Reading substitutions in a minibinder for an NTF2 family protein

The binder covers a surface of loops, helices and strands on a nuclear transport factor 2 (NTF2) family protein from Acidimicrobiales, where hydrophobic side chains lie among acidic ones. All structures and binding effects here are computed estimates, untested by experiment.

Target sequence: MEAGDREAWLGIFAEDAVVQDPVGPSMFDEVGDGHRGPEARAAFWDTVIAPNPVQMRIHASYAGGDEVANVITIVNRFPDGSQALVPGIAIYCVDAAGKVRSLRAFWELDQMVFEPAPT

Starting binder, 93 residues: SPEGDRQLTELLSSPGFLANFANILERMPELLRVQGEPEELVERAASLVAEARERGLMIGPPEYVEILKDWMGVRMSYAEFVDAFERYIESRR

Structure prediction before any mutation:
Amino acid sequence: MEAGDREAWLGIFAEDAVVQDPVGPSMFDEVGDGHRGPEARAAFWDTVIAPNPVQMRIHASYAGGDEVANVITIVNRFPDGSQALVPGIAIYCVDAAGKVRSLRAFWELDQMVFEPAPT
Amino acid sequence: SPEGDRQLTELLSSPGFLANFANILERMPELLRVQGEPEELVERAASLVAEARERGLMIGPPEYVEILKDWMGVRMSYAEFVDAFERYIESRR
């Protein structure tokens, strides 16, 4: 993972921003309170995002007030050419300075589709 | 659901996913620390990860898949996952 990608991602957030991905208790957030603050967000990037190339396909985008809701598919591509596809919703709330104050992603592992590597 | 469980089993059995998951496991001590787990558990996890890496046990047999399902489904605490991971490693010595 490129160092520029890490700093770019971390840099979009307000200092006290919360990332919930997914919202609620999960393997990477047992209590479900979210990844609050720069240390927790950096740990989430370093332990989860960086080792797992993730792309988001945005199908639709809806804005309201200081929030945007995206209808997405989360695509995890693996080194052997296999991939996992998870449908979801990602909601961003921005502060007055244009920094992301919260990112809330809604997805369920039960809806994941696994695509094995091409022969 | 039965279909969701089948899909998850297929994912967790795949070499591509397990290679990426091994990278997540290598950083598990940092995750535990940020999540507020006791330093003793963090150090235990670090020792287990180091042993698993050295012995090539980051990719494992079918019972390892069931441990991962329980952890990913939040049916295990971090402490319970570390206990289960330890038992898996011990069974392979």
């Amino acid at each position: 993972m490129e160092a520029g990608d890490r700093e770019a991602w971390l840099g979009i957030f307000a200092e006290d921003a919360v990332v919930q991905d997914p919202v609620g208790p999960s393997m990477f957030d047992e209590v479900g309170d979210g990844h609050r603050g720069p240390e927790a967000r950096a740990a989430f990037w370093d332990t989860v995002i960086a080792p797992n190339p993730v792309q988001m396909r945005i199908h639709a985008s809806y804005a309201g007030g200081d929030e945007v809701a995206n209808v997405i598919t989360i695509v995890n591509r693996f080194p052997d050419g296999s991939q996992a596809l998870v449908p979801g919703i990602a909601i961003y709330c921005v502060d007055a300075a244009g920094k992301v104050r919260s990112l809330r992603a809604f997805w369920e592992l039960d809806q994941m589709v696994f695509e094995p590597a091409p022969t | 659901s039965p279909e969701g469980d089948r899909q998850l089993t297929e994912l967790l059995s795949s070499p591509g996913f397990l290679a990426n998951f091994a990278n997540i496991l290598e950083r598990m001590p940092e995750l535990l620390r940020v999540q507020g787990e006791p330093e003793e558990l963090v150090e235990r996890a670090a020792s287990l990860v180091a042993e698993a890496r050295e012995r090539g046990l980051m990719i494992g047999p079918p019972e390892y898949v069931e441990i991962l399902k329980d952890w990913m489904g939040v049916r295990m605490s971090y402490a319970e996952f570390v206990d289960a991971f330890e038992r898996y490693i011990e069974s392979r010595r």

Every substitution is made in the binder and judged against the current lead, initially the starting design.

Round 1. Does changing glutamate 10 to lysine, phenylalanine 17 to valine and serine 77 to arginine tighten or loosen binding? Prediction: much looser. In helix 1, Lys10 gives up packing on target Phe114. The smaller Val17 in helix 2 still meets target Phe78, and loop residue Arg77 settles against target Glu30. Binder Ser1 and Gln7 lose hydrogen bonds, suggesting a weakened N-terminal grip.

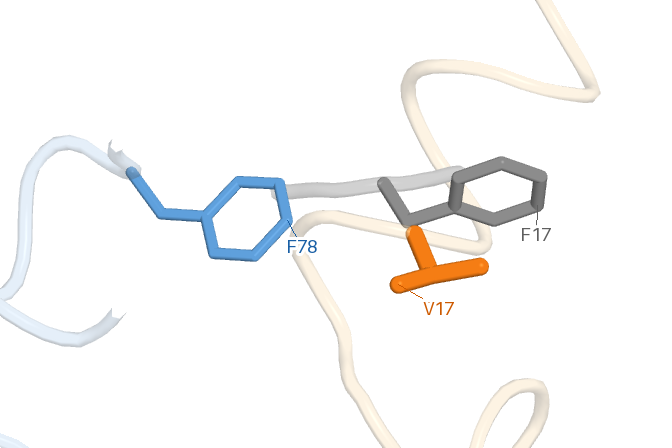
Phenylalanine 17 to valine beside target Phe78, with the old side chain gray, the new one orange and target residues blue. These views use one predicted model apiece and draw its polar contacts as dashes; the discussion ignores those that don't recur across predictions.

Round 2. Is affinity likely to rise or fall with leucine 31 to alanine, glutamate 37 to aspartate and methionine 76 to glutamine? Prediction: a steep fall, with no reliable bound arrangement. Leu31 in helix 2 rested on target Phe28, which alanine may be too short to reach. In the loops, Asp37 retains the negative charge that lay near target Glu30, a residue Met76 only grazed.

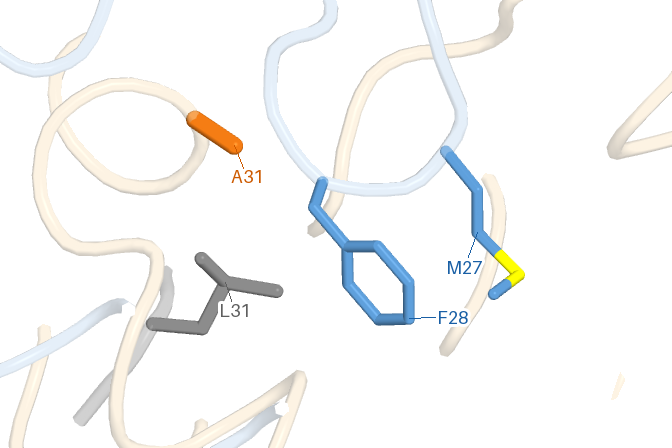
Leucine 31 to alanine, overlaid on the earlier pose, with target Met27 and Phe28.

Round 3. Do phenylalanine 17 to leucine, leucine 31 to phenylalanine and tryptophan 71 to phenylalanine cost any binding? Prediction: yes, a great deal, and the binder cannot be placed reliably. The original residues met target Phe78, Phe28 and, from helix 4, Met27, respectively. All three stay hydrophobic, so shape may matter, though no single culprit emerges.

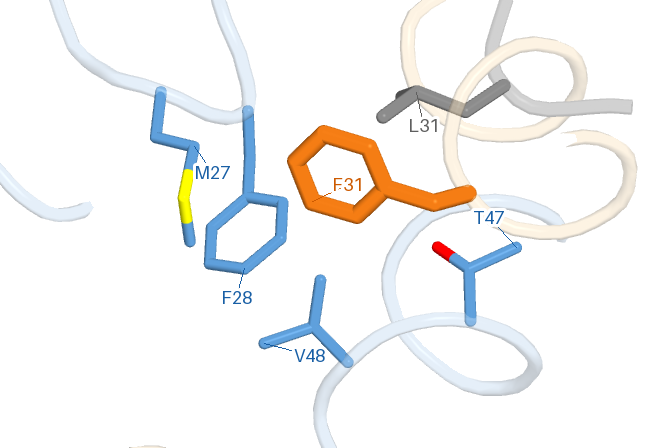
Leucine 31 to phenylalanine, overlaid on the earlier pose, with target Met27, Phe28, Thr47 and Val48.

Round 4. Does glutamine 7 to phenylalanine give a tighter or looser complex? Prediction: far looser, with the pose uncertain. From helix 1, Gln7 lay against target Met112 and Val113 and hydrogen-bonded to the backbone of Phe114. A phenyl ring cannot supply that bond, which probably contributes to the loss.

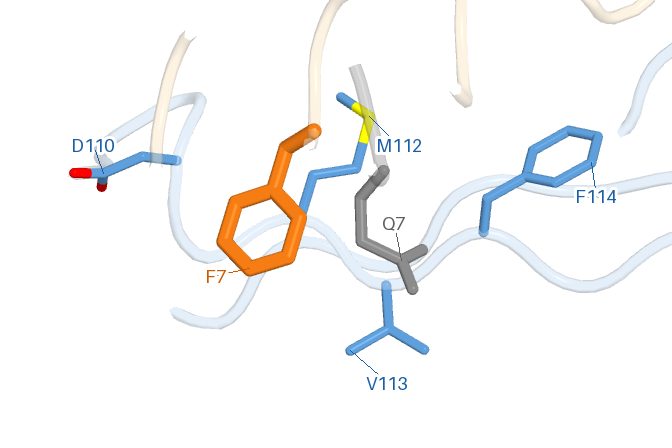
Glutamine 7 to phenylalanine near target Met112, Val113 and Phe114.

Round 5. Should glutamate 10 to arginine, asparagine 20 to valine and alanine 52 to leucine gain or lose affinity? Prediction: a gain, and all three enter the current lead. Arg10 maintains packing on target Phe114. In helix 2, Val20 gives up hydrogen bonds to target Pro51 and Asn52 but packs against Asn52 and Phe78. Leu52 in helix 3 makes no lasting contact. Less negative charge and a more hydrophobic side chain near Phe78 may both help.

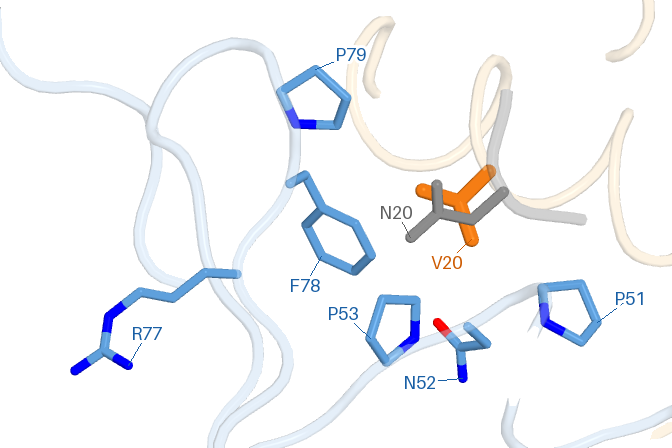
Asparagine 20 to valine among target Pro51, Asn52, Phe78 and Pro79.

Round 6. Is there a price for serine 1 to threonine? Prediction: yes, binding weakens. At the N-terminus, threonine preserves both the backbone and side-chain hydrogen bonds to target Asp110 and adds packing there. These contacts do not explain the decline.

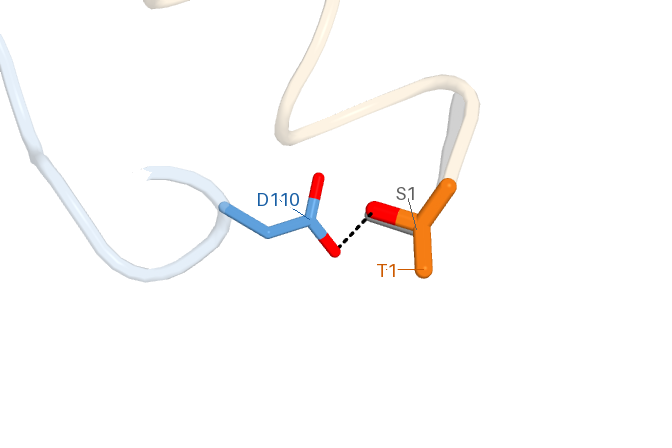
Serine 1 to threonine beside target Asp110.

Round 7. With arginine 10 to tryptophan, isoleucine 24 to valine and valine 74 to glutamate, is binding tighter or looser? Prediction: much looser, with no dependable pose. Arg10 lay on target Phe114, Ile24 in helix 2 on Pro51 and Asn52, and loop residue Val74 on Pro25 and Ser26. Shortening Ile24 could leave a gap, while Glu74 may bring unwelcome charge to an acidic target.

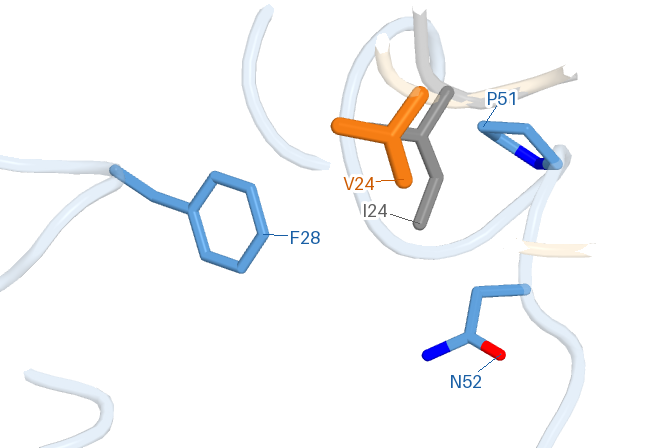
Isoleucine 24 to valine, overlaid on the earlier pose, with target Phe28, Pro51 and Asn52.

Round 8. Is glycine 73 to arginine likely to raise or lower affinity? Prediction: it raises affinity and joins the current lead. Gly73 in helix 4 had no stable partner, whereas arginine forms a salt bridge with target Asp110. That charge pairing is the likely benefit, although contacts also rearrange along helix 2, where binder Met28 now meets target Phe28.

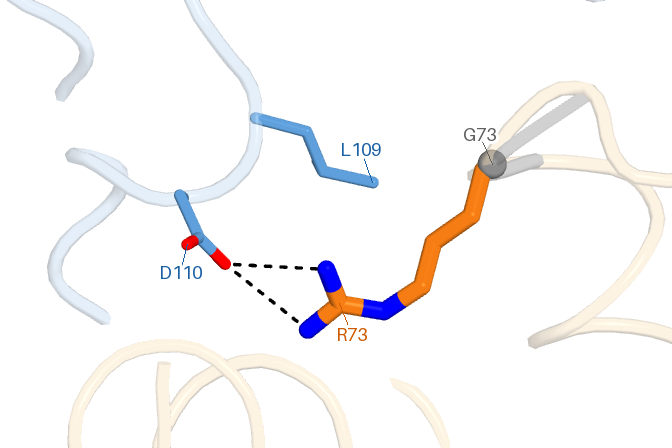
Glycine 73 to arginine near target Leu109 and Asp110.

Round 9. Is any binding sacrificed by glycine 16 to arginine, glutamine 35 to arginine and methionine 72 to phenylalanine? Prediction: a large amount, and placement becomes unreliable. In helix 2, the Gly16 backbone hydrogen-bonded to target Asp80, and Gln35 to the backbone of target Phe28. Met72 in helix 4 touched target Met27 and Leu109. Each replacement is bulkier, so crowding is plausible.

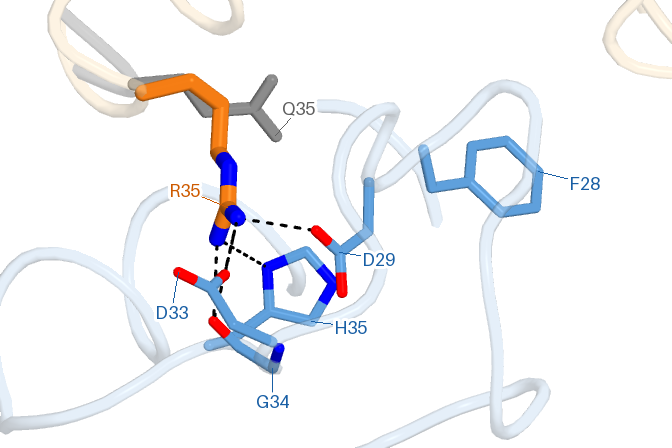
Glutamine 35 to arginine near target Phe28, Asp29 and His35.

Round 10. Does glycine 16 to alanine strengthen or weaken the hold on the target? Prediction: it weakens it greatly. The backbone hydrogen bond to target Asp80 gives way to simple packing, and binder Val20, Met28 and Leu31 each lose a contact. Even a methyl group seems to obstruct the close approach that glycine allows.

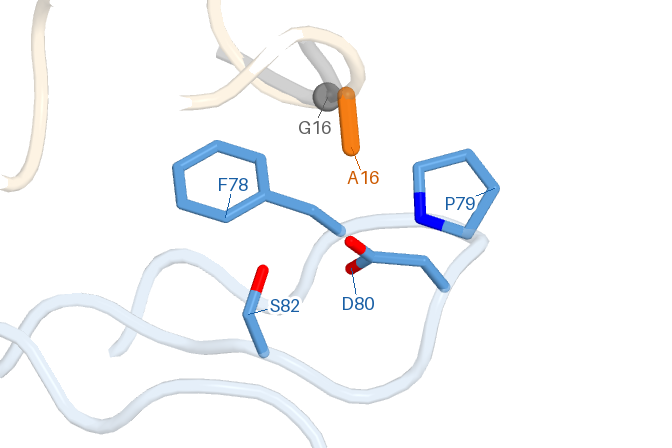
Glycine 16 to alanine beside target Phe78, Pro79, Asp80 and Ser82.

Round 11. Would valine 42 to isoleucine gain or lose affinity? Prediction: neither; affinity roughly holds, and the current lead stays. Neither side chain makes steady target contact from this helix 3 position, and their similar chemistry probably makes the exchange tolerable.

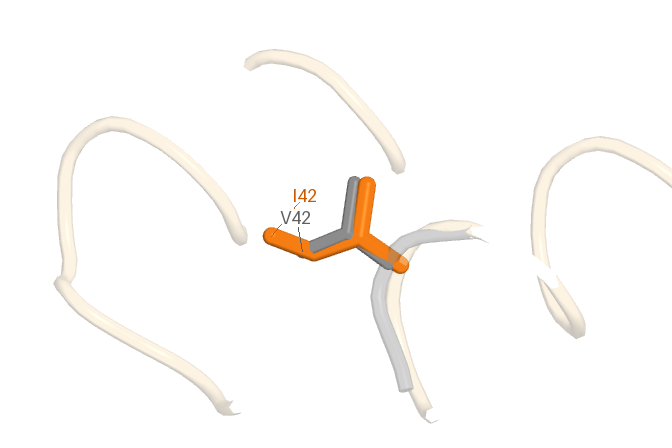
Valine 42 to isoleucine, with no target residue close enough to draw.

Round 12. Do arginine 10 to tyrosine, leucine 31 to phenylalanine and arginine 73 to tryptophan cost anything? Prediction: yes, some binding is lost. Phe31 extends its packing to target His35, and Trp73 lies on target Leu109 and Asp110. However, the Asp110 salt bridge disappears, as does the hydrogen bond that Arg10 makes in the current lead to the target's Phe114 backbone. Extra aromatic packing apparently fails to compensate.

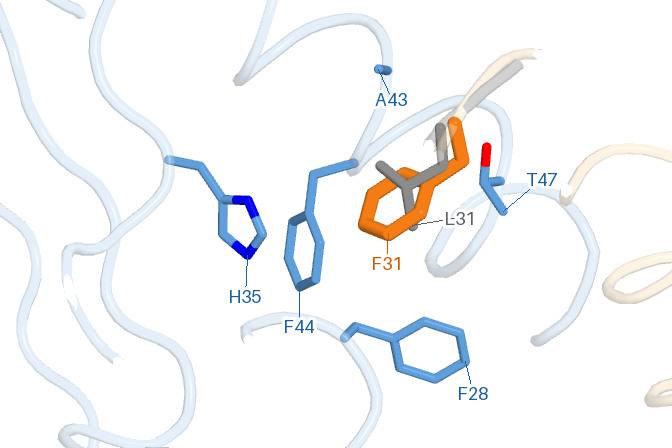
Leucine 31 to phenylalanine among target Phe28, His35, Ala43 and Thr47.

Round 13. Is binding tighter or looser after glycine 16 to asparagine, methionine 72 to isoleucine and tyrosine 78 to asparagine? Prediction: far looser, and the binder shifts position. Asn16 hydrogen-bonds to target Asp80 and Ser82, but the original backbone bond is gone. Ile72 loses target Leu109. In helix 5, Asn78 engages target Glu30 but lacks tyrosine's bond to the Phe28 backbone. The new bonds may come at the expense of overall fit.

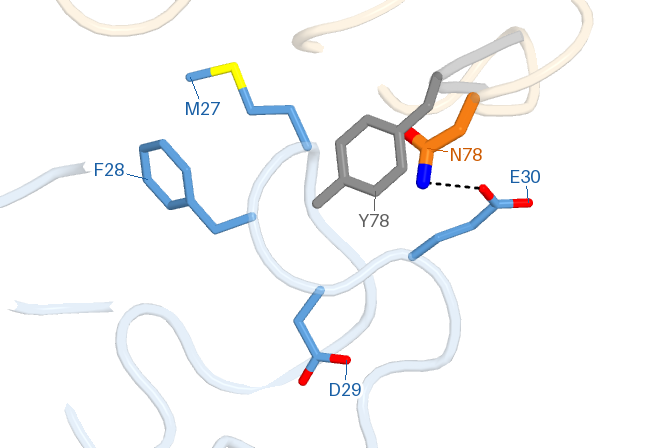
Tyrosine 78 to asparagine beside target Met27, Phe28, Asp29 and Glu30.

Round 14. Will affinity likely climb or drop with glutamine 7 to glutamate, phenylalanine 17 to methionine and tyrosine 78 to arginine? Prediction: a large drop. Met17 reaches target Ala84 and Met112 as well as Phe78, and Arg78 trades the Phe28 backbone bond for a salt bridge to target Glu30. Glu7 merely brushes target Met112, Val113 and Phe114. Like phenylalanine earlier, it lacks a side-chain hydrogen-bond donor, a possible shared cause.

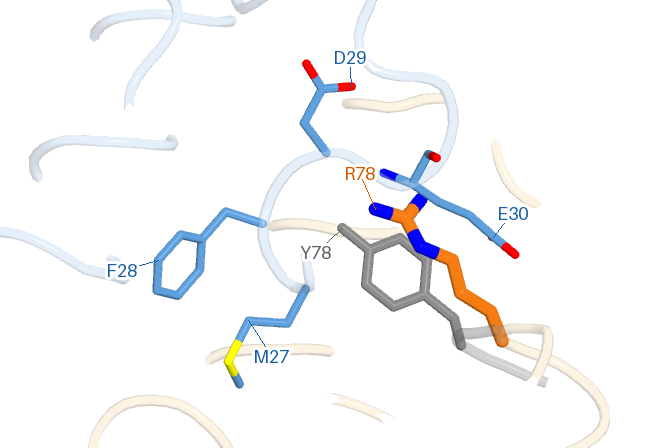
Tyrosine 78 to arginine beside target Met27, Phe28, Asp29 and Glu30.

Round 15. Does glutamate 43 to aspartate carry a binding penalty? Prediction: yes, binding declines. This helix 3 position has no lasting target contact before or after, so the interface offers no explanation. Aspartate's lower helix propensity might be responsible.

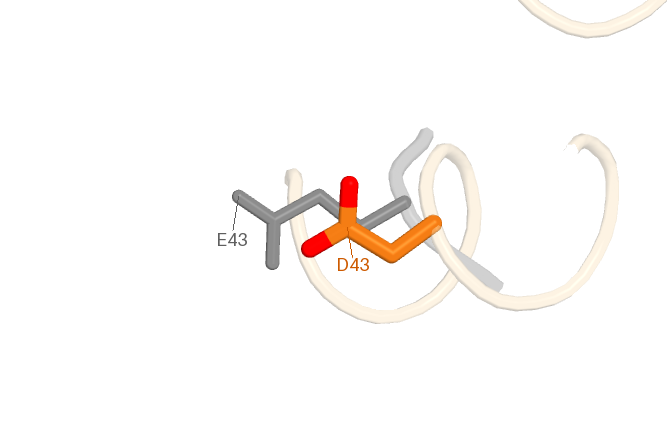
Glutamate 43 to aspartate, with no target residue within drawing range.

Round 16. Do glutamate 37 to tyrosine, alanine 45 to phenylalanine and alanine 50 to arginine tighten or loosen binding? Prediction: tighter, and all three pass into the current lead. Loop residue Tyr37 replaces a like-charge encounter with target Glu30 by packing and a hydrogen bond. That relief is a plausible cause, but Phe45 and Arg50 in helix 3, though without steady target contact, could contribute indirectly.

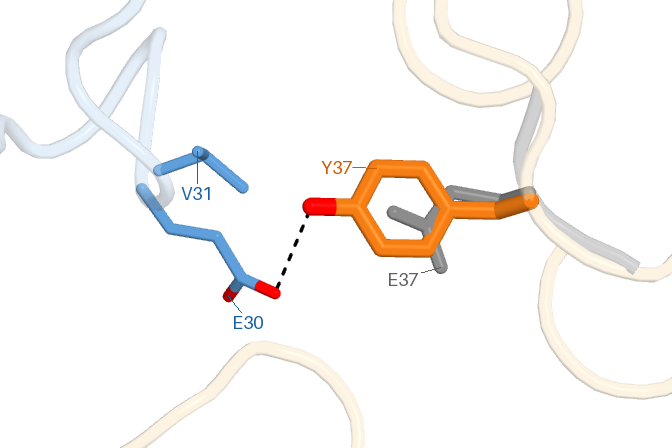
Glutamate 37 to tyrosine beside target Glu30 and Val31.

Round 17. Is binding given up with phenylalanine 17 to tryptophan, methionine 28 to arginine and tyrosine 78 to alanine? Prediction: yes, heavily, and no trustworthy pose remains. Trp17 adds bulk where phenylalanine met target Phe78. Arg28 puts charge where helix 2 packed on target Phe28 and Thr47. Ala78 removes the side chain that hydrogen-bonded to the target's Met27 and Asp29 backbone. Any of these could disrupt the fit.

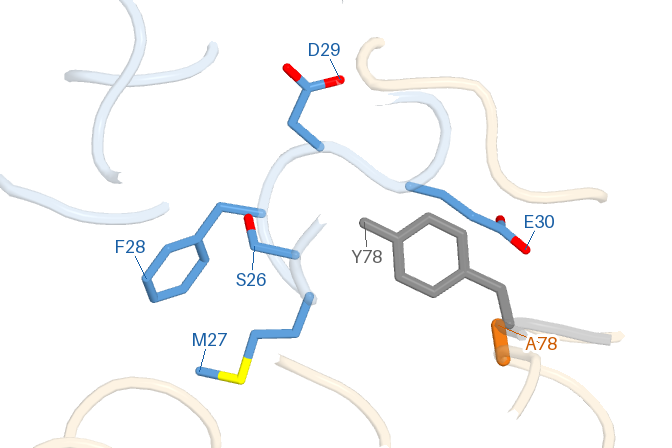
Tyrosine 78 to alanine beside target Met27, Phe28, Asp29 and Glu30.

The best design overall comes from round 16 and is predicted to bind far better than the start, with a confidently modeled interface. It carries Arg10, Val20, Tyr37, Phe45, Arg50, Leu52 and Arg73.

Final binder: SPEGDRQLTRLLSSPGFLAVFANILERMPELLRVQGYPEELVERFASLVRELRERGLMIGPPEYVEILKDWMRVRMSYAEFVDAFERYIESRR

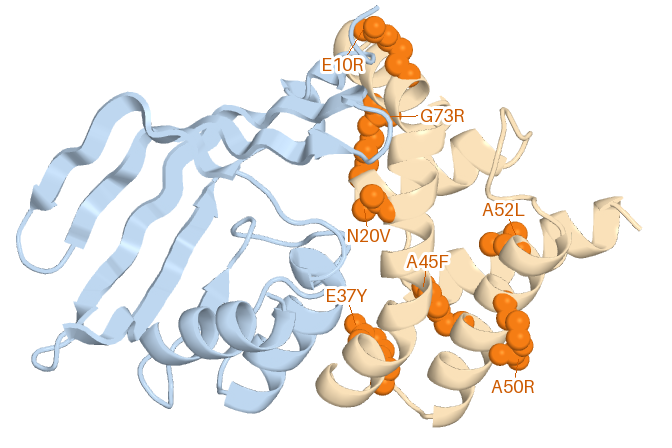
The final complex, with the target pale blue, the binder pale orange and side chains differing from the start as orange spheres.

The predictions favor well-fitted hydrophobic side chains over the target's nonpolar patches: binder Leu11 and Phe17 on target Phe78; Ile24, Met28 and Leu31 on target Phe28; and Trp71 and Met72 on target Met27. They also favor Val20 near target Pro79 and Tyr78 along the target's Met27 to Glu30 loop. Support for these choices comes from contacts and combined substitutions, so individual contributions remain uncertain.

Single substitutions give firmer guidance. The predictions favor glycine at binder position 16 for its backbone bond to target Asp80, glutamine at 7 for the target's Phe114 backbone, arginine at 73 opposite target Asp110, and serine over threonine at 1. Less certainly, they favor arginine at 10 on target Phe114 and a neutral hydrogen-bond donor at 37 facing target Glu30. They disfavor any side chain tried at 16, acidic residues facing the target's acids, and trading established hydrogen bonds or salt bridges for bulk.